The binder covered a patch of helices and loops on thiosulfate sulfurtransferase/rhodanese-like domain-containing protein 3 isoform X1 from Rhopilema esculentum, where tryptophans and other hydrophobic side chains lay among acidic and basic ones. The target sequence may be just one domain of that protein.

Target: MIRAAFFILNLILVAHAGSKEEPPIGVTVEQLFELMRSEDVTLIDVREPWELSVMGKIAGSTNIQGWKLKYALSLSSGEFKKRYGISLPAKNDCNLIFHCATGGRSLKAVTLARQMGWYCSRHLLGGFKAWKEYFE

Starting nanobody: QVQLVESGGGLVQPGRSLRLSCAASGYTISGDDVAWYRQAPGKQRELVASIYSDGWTVYADSVKGRFTISRDNGKNTVYLQMNSLKPEDTAVYYCNVDGGYYWGQGTQVTVSS

A model of the two together, with the target as the first chain:
């Protein structure tokens, strides 16, 4: 009985320890809020500028239009900071997070960013609409 | 390949109506955000209206109450109903999918007496 429990525990530990799964691609509003309170989050809003004017923005976010994102992420660290006023996140940074209005465009953004080497980047599930609904 | 085709533009008198269509082919637009933009000669392109994948709509202040954006996913088409047209609405109207990734070639709307 003890041997069977130990063997099952070892199988679980080996499976967990041997896992090389990609980090979760999405964060909820609750998770994003908590990260922004406790960590240095780089939040990129990939919406068009008019969406920010009409609907508002998440405080602390930086707007980089989604169609410009490949160009933006290809800049040197110095040029990125000069253009956007924030540091280009390190490739291993898990606190690079994208959002849009409803989550569709930001899924494309995080997919691109992961292909470019930001393997731990994530996106806000449900976008600005979910954020706004949660805090209203 | 993705193709967006705008139609329904024309020359009309002030106060009249037009209905623009944006038909998509090679791409299904039901899951995406679609917007109408317009550009007058010598002006920057500006938002007119947007419809999100969940049906939420947003309008520029200058067209609220006069224009209505809608979608027919069965026809893979987005519409812009333009009522009470003014000379200031004169522009080339473009539809756009995914915030600038796909654009149509535009349809001219001219409002003049």
């Amino acid at each position: 009985m003890i041997r069977a429990a130990f063997f099952i525990l070892n199988l679980i530990l080996v499976a967990h320890a041997g896992s090389k799964e990609e980090p979760p691609i999405g964060v909820t509003v609750e998770q994003l809020f908590e990260l922004m309170r406790s960590e240095d989050v780089t939040l990129i809003d990939v919406r068009e500028p008019w969406e920010l004017s009409v609907m508002g923005k998440i405080a602390g976010s930086t707007n980089i239009q989604g169609w410009k994102l490949k160009y933006a992420l290809s800049l040197s660290s110095g040029e990125f900071k000069k253009r956007y006023g924030i540091s280009l996140p390190a490739k291993n940074d898990c606190n690079l997070i994208f959002h849009c209005a409803t989550g569709g465009r930001s899924l494309k953004a995080v997919t691109l960013a992961r292909q470019m080497g930001w393997y731990c980047s994530r996106h806000l599930l449900g976008g600005f609409k979910a954020w706004k609904e949660y805090f209203e | 390949q993705v193709q967006l085709v705008e139609s329904g533009g024309g020359l009309v008198q002030p106060g009249r109506s037009l209905r623009l269509s944006c038909a998509a082919s090679g791409y299904t637009i039901s899951g995406d955000d679609v917007a109408w933009y317009r550009q007058a000669p010598g002006k920057q392109r500006e938002l007119v209206a947007s419809i999100y994948s969940d049906g939420w709509t947003v309008y520029a202040d200058s067209v609220k109450g006069r224009f209505t954006i809608s979608r027919d996913n069965g026809k893979n088409t987005v519409y812009l109903q333009m009522n009470s047209l003014k000379p200031e609405d004169t522009a080339v109207y473009y539809c756009n999918v995914d915030g600038g990734y796909y654009w149509g070639q535009g349809t001219q709307v001219t409002v003049s007496s």

Numbering runs sequentially along each chain, without an antibody scheme. All structures and binding outcomes here were computed, and none was measured.

In the starting model, the nanobody's D32 and D98 formed salt bridges with target K108, D33 with target R105, and D54 with target K129. Its Y37, L47, S50 and V58 gathered around target W50, while its Y52 hydrogen-bonded to target E51. This design served as the first lead.

## Variant 1: D54→Y

The binder bearing D54→Y was predicted to underperform the current lead. In CDR2, D54 had paired with target K129, a salt bridge that neutral tyrosine cannot make. Losing the charge was a plausible cause, though the variant could not be placed reliably on the target.

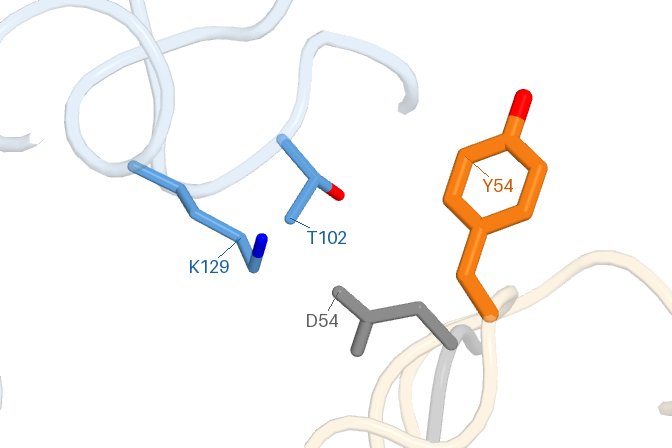
D54→Y near target T102 and K129, with the old side chain gray, the new one orange and target residues blue. Each close-up shows one of several predicted models, with close polar atoms joined by dashes; the text counts only contacts that most of the models share.

## Variant 2: G99→Q

With G99→Q, the target was expected to be held more weakly. This CDR3 glycine had only grazed target E48 and W67, and the variant's pose was uncertain. The loop may have needed glycine's small size or backbone freedom.

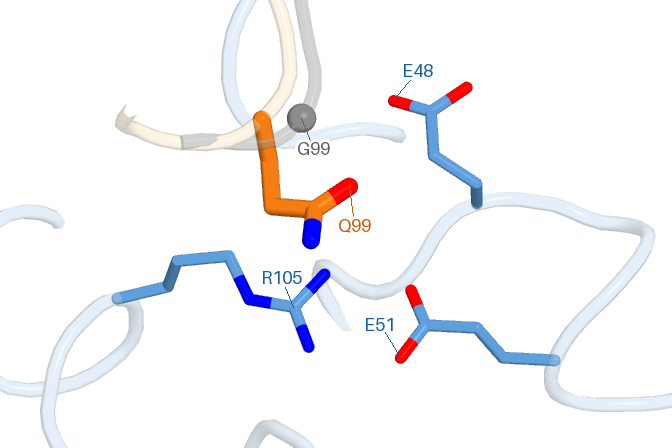
G99→Q with target E48, E51 and R105.

## Variant 3: S50→T, S53→N and Y101→N

For S50→T, S53→N and Y101→N together, predicted binding went up. In CDR2, T50 lay against target W50 as serine had, while N53 turned a glancing contact with target T102 into a hydrogen bond, a job well suited to an amide. In CDR3, N101 stayed against target W67 but gave up the tyrosine's packing and backbone hydrogen bond with target G66.

Elsewhere, the binder's Y27 gained a hydrogen bond to target K108, and its Y52 and D54 settled against target T102. No single substitution could be credited, and all three were carried forward in the new lead.

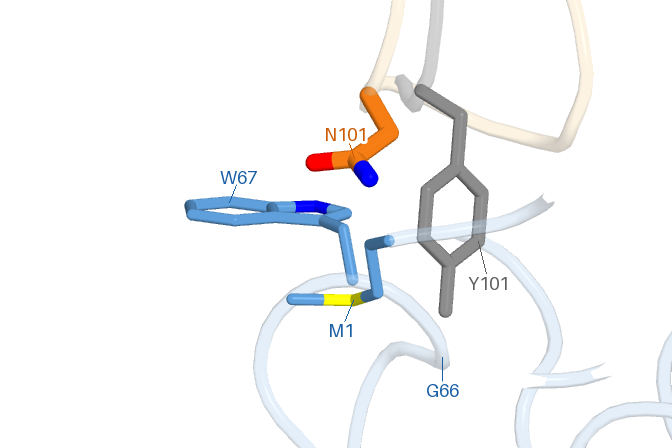
Y101→N with target M1, G66 and W67.

## Variant 4: G99→T

The binder bearing G99→T fell far below the current lead in predicted binding. The glycine's light touch on target E48 and W67 gave way to an unresolved pose. Threonine is smaller than glutamine but branches next to the backbone, which may have strained CDR3 or crowded it.

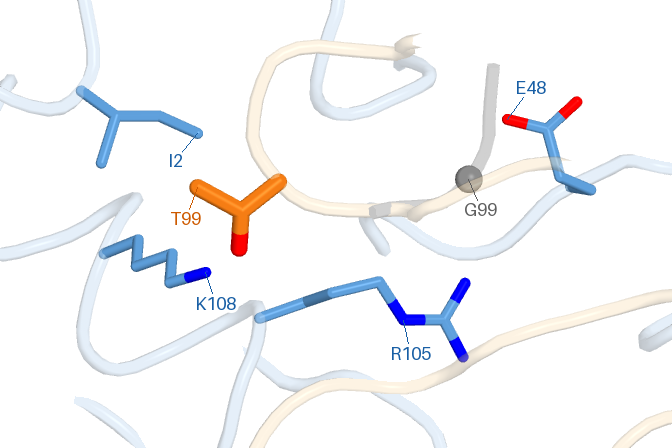
G99→T laid onto the earlier design's pose, with target I2, E48, R105 and K108.

## Variant 5: D33→R

D33→R was expected to loosen the hold on the target greatly. In CDR1, D33 had rested against target R105 and formed a salt bridge with it. No dependable pose emerged, but swapping that attraction for one arginine facing another was a likely cause.

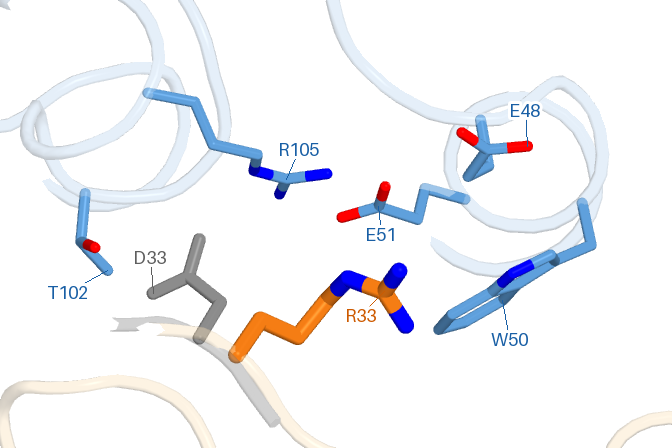
D33→R with target E48, W50, E51, T102 and R105.

## Variant 6: D33→K, N53→L and G100→P

With D33→K, N53→L and G100→P, predicted binding dropped sharply, and the pose was unreliable. Lysine again reversed the charge facing target R105, leucine lacked the amide that had bonded to target T102, and proline would stiffen CDR3 where glycine had brushed target W67. Any of these could have contributed.

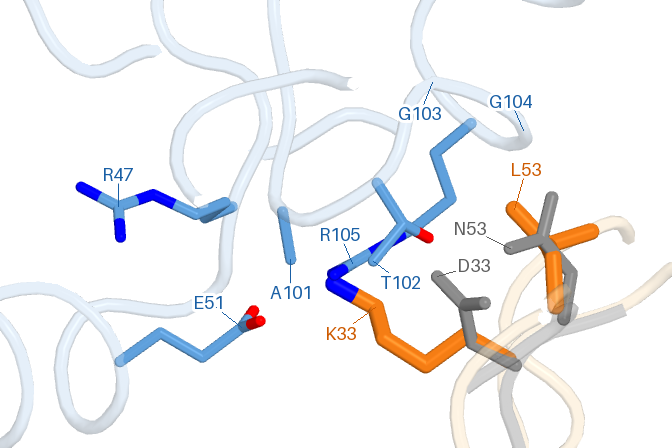
D33→K and N53→L laid onto the earlier design's pose, with target R47, E51, A101, T102, G103, G104 and R105.

## Variant 7: D32→E

The binder bearing D32→E was predicted to perform about like the current lead. Glutamate preserved this CDR1 position's salt bridge with target K108, whose flexible side chain presumably accommodated the extra methylene. The lead kept its aspartate.

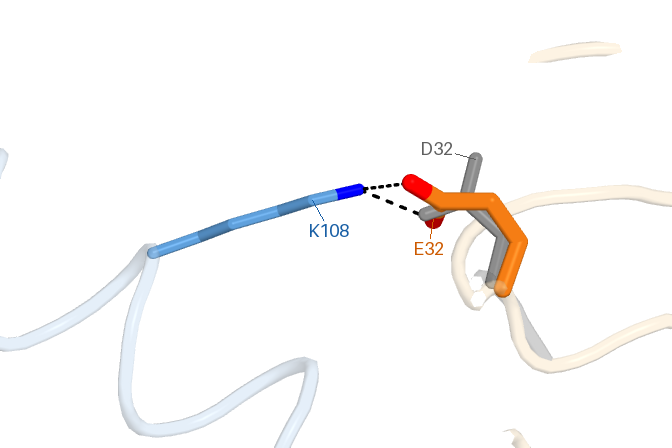
D32→E with target K108.

## Variant 8: D33→Y, W56→F and Y102→F

Given D33→Y, W56→F and Y102→F, the modelled grip on the target was much weaker, with no trustworthy pose. Tyrosine removed the charge paired with target R105. Phenylalanine offered a smaller ring where CDR2's W56 had covered target M55, T102 and K129, while the binder's Y102, in CDR3, had made no lasting contact. The loss of D33 was a reasonable suspect, but the effects could not be separated.

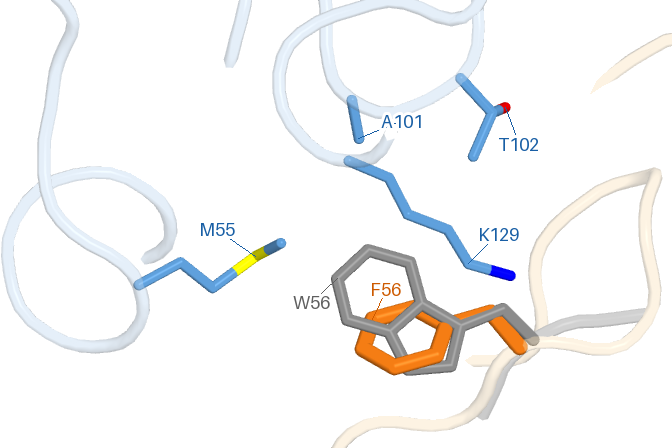
W56→F with target M55, A101, T102 and K129.

## Variant 9: D54→N

For D54→N, predicted binding went down steeply. Asparagine still lay against target T102, but the salt bridge to target K129 was gone. Because the shape hardly changed, this pointed to the charge as what mattered, in keeping with the earlier tyrosine result.

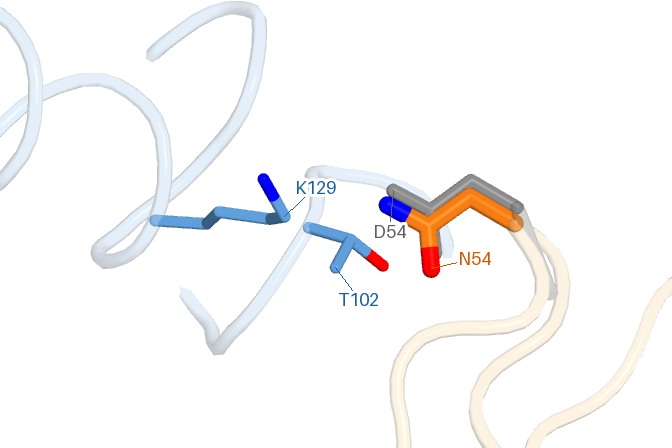
D54→N with target T102 and K129.

## Variant 10: T50→K

The binder bearing T50→K was predicted to do far worse than the current lead. Threonine had sat against target W50, and the lysine variant found no convincing pose. A site that had accepted serine and threonine probably had little room for a long, charged chain.

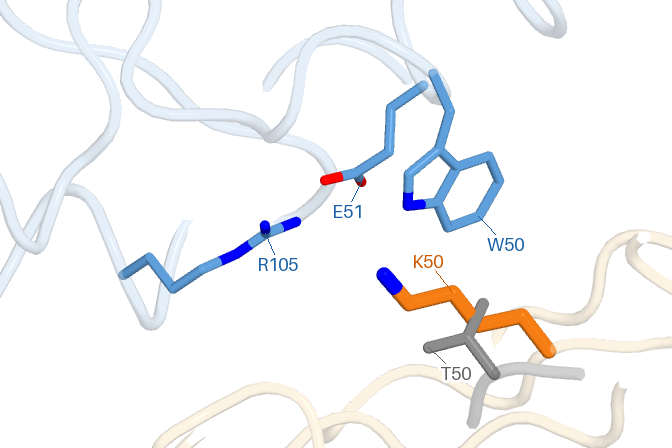
T50→K with target W50, E51 and R105.

## Variant 11: G99→A

With G99→A, the computed hold on the target was weaker. Alanine made no persistent contact where glycine had skimmed target E48 and W67, a change too minor to explain much. Since glutamine, threonine and now a mere methyl group had each been unfavorable, CDR3 probably depended on glycine's conformational freedom or lack of bulk.

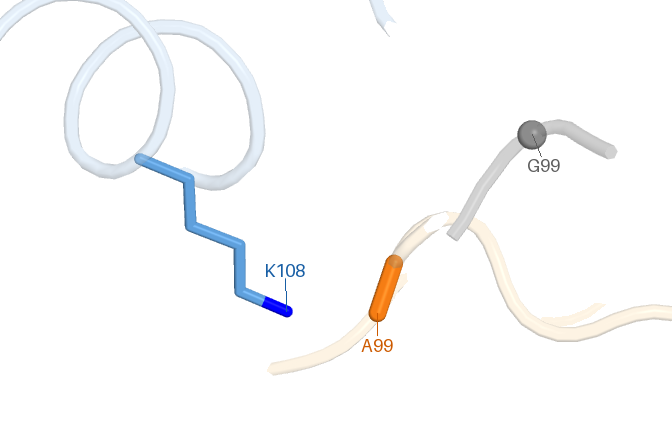
G99→A with target K108, the old binder laid onto the new pose.

## Variant 12: N53→S, D54→N and N101→S

Under N53→S, D54→N and N101→S, predicted binding fell heavily, and the binder's placement was uncertain. The serines shortened side chains that had bonded to target T102 and rested on target W67. D54→N, which removed the charge facing target K129, had been very costly alone and might have accounted for the whole loss.

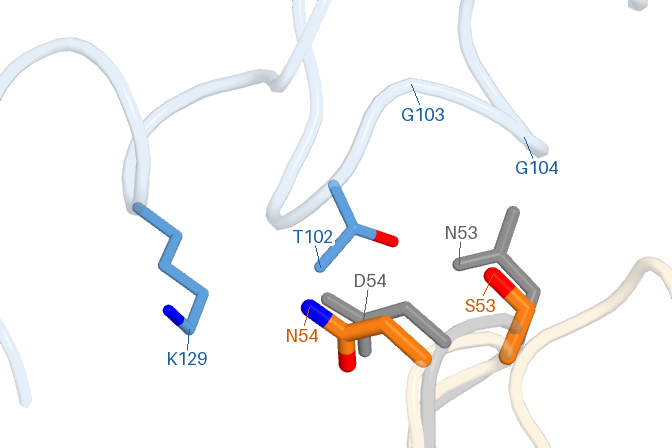
D54→N and N53→S with target T102, G103, G104 and K129.

## Variant 13: T28→D

The binder bearing T28→D was predicted to outperform the current lead. Neither residue at this CDR1 position touched the target consistently, and the binder's Y52 lost its packing against target M55, so the contacts did not explain the gain. Long-range attraction to the target's basic residues was one possibility. This variant became the lead.

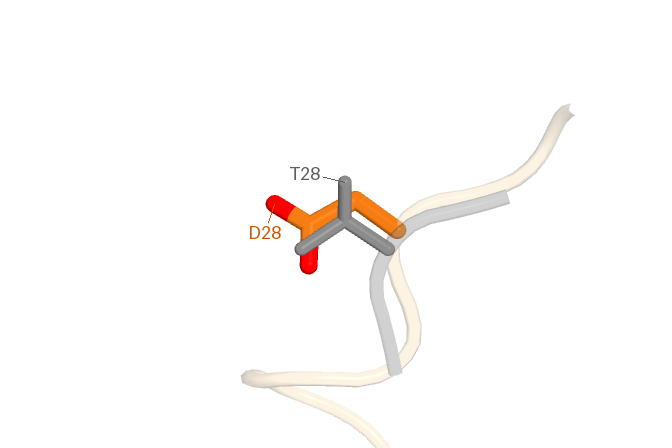
T28→D, with no target residue close enough to be drawn.

## Variant 14: D33→E, D54→T and N101→R

With D33→E, D54→T and N101→R, the target was expected to be held far less tightly. Glutamate kept the charge facing target R105 but lengthened its reach, threonine could not form the salt bridge to target K129, and arginine put a long cation where asparagine had met target W67. No reliable pose was obtained, though the loss of D54 fitted the earlier pattern.

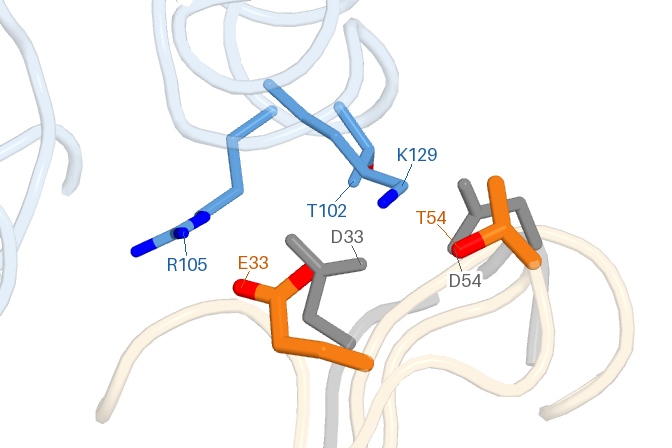
D33→E and D54→T with target T102, R105 and K129.

## Variant 15: Y27→N

For Y27→N, predicted binding rose. The CDR1 tyrosine's hydrogen bond to target K108 disappeared, and asparagine made no stable contact in its place, so that bond was apparently dispensable. The binder's Y52 regained its packing on target M55, but the previous gain had come with losing that same contact, leaving the cause unclear. The substitution was kept in the new lead.

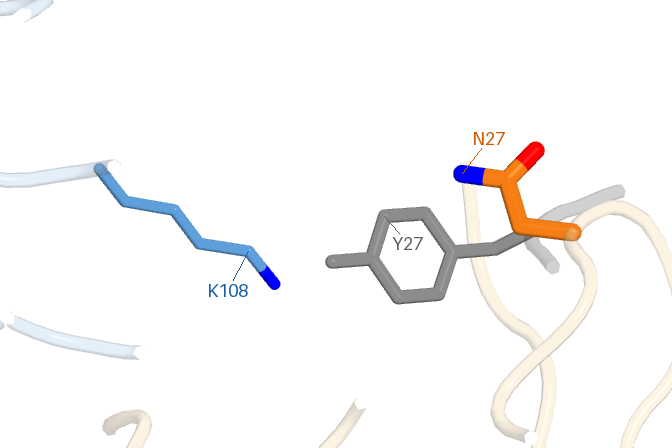
Y27→N with target K108.

## Variant 16: D98→G

The binder bearing D98→G trailed the current lead by a wide margin in predicted binding. In CDR3, D98 had lain against target R105 and formed a salt bridge with target K108. Glycine lost the bridge and hardly reached the arginine, suggesting that the binder's D32 could not satisfy this basic patch in its place.

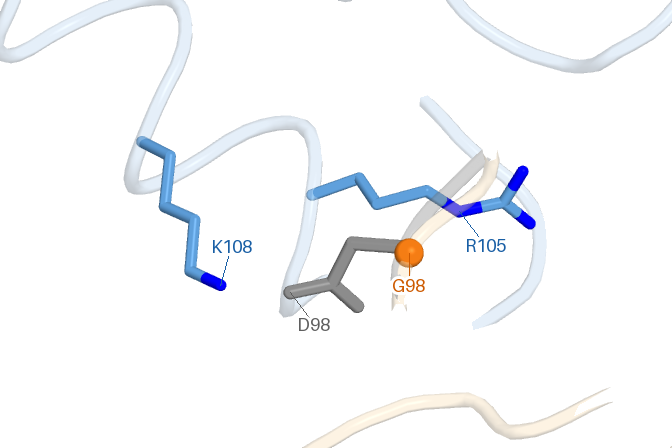
D98→G with target R105 and K108.

## Variant 17: D33→E, Y52→F and G100→W

With D33→E, Y52→F and G100→W, the predicted hold on the target was far weaker, and the pose was in doubt. Glutamate lengthened the partner of target R105, phenylalanine lacked the hydroxyl with which Y52 could bond to target E51, and tryptophan added great bulk beside target W67. D33→E was never tried alone, so its share remained unknown.

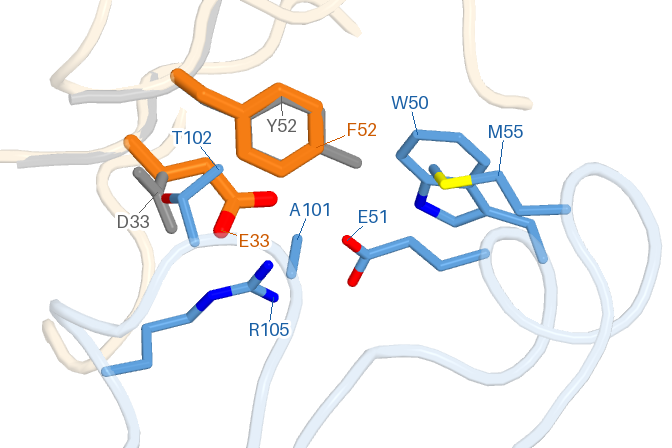
Y52→F and D33→E laid onto the earlier design's pose, with target W50, E51, M55, A101, T102 and R105.

## The final design and the target's preferences

The best design was variant 15, carrying Y27→N, T28→D, S50→T, S53→N and Y101→N. Its predicted binding was far better than the starting nanobody's, and its interface was modelled with confidence.

Final nanobody: QVQLVESGGGLVQPGRSLRLSCAASGNDISGDDVAWYRQAPGKQRELVATIYNDGWTVYADSVKGRFTISRDNGKNTVYLQMNSLKPEDTAVYYCNVDGGNYWGQGTQVTVSS

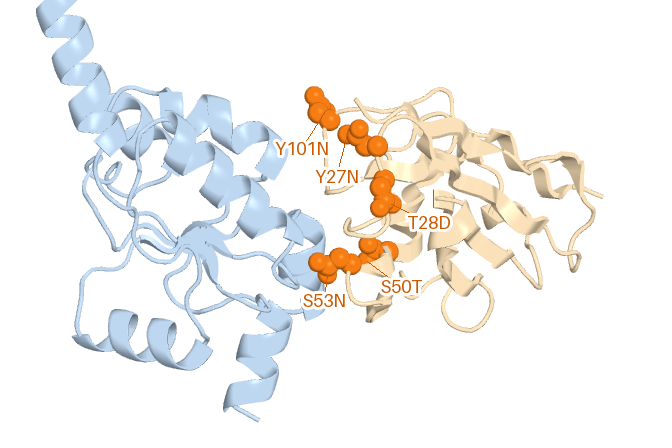
The whole final complex, with the target pale blue, the binder pale orange and side chains that differ from the start as orange spheres.

Above all, the predictions favored acidic binder residues facing the target's basic ones: D33 for R105, D54 for K129, and D98 and D32 for K108. Position 32 accepted either aspartate or glutamate.

The favored models also surrounded target W50 with the binder's Y37, L47, V58 and a small residue at position 50. The binder's Y52 bonded to target E51 and, with W56, covered target M55 and T102, while its N53 bonded to target T102 and its N101 rested on target W67. Support for most of these came from modelled contacts rather than isolated substitutions. Asparagine at binder position 27 and aspartate at 28 were favored without any steady contact.

The predictions argued against neutralizing the binder's D54 or D98, reversing the charge of its D33, putting lysine at its position 50, or adding a side chain to its G99.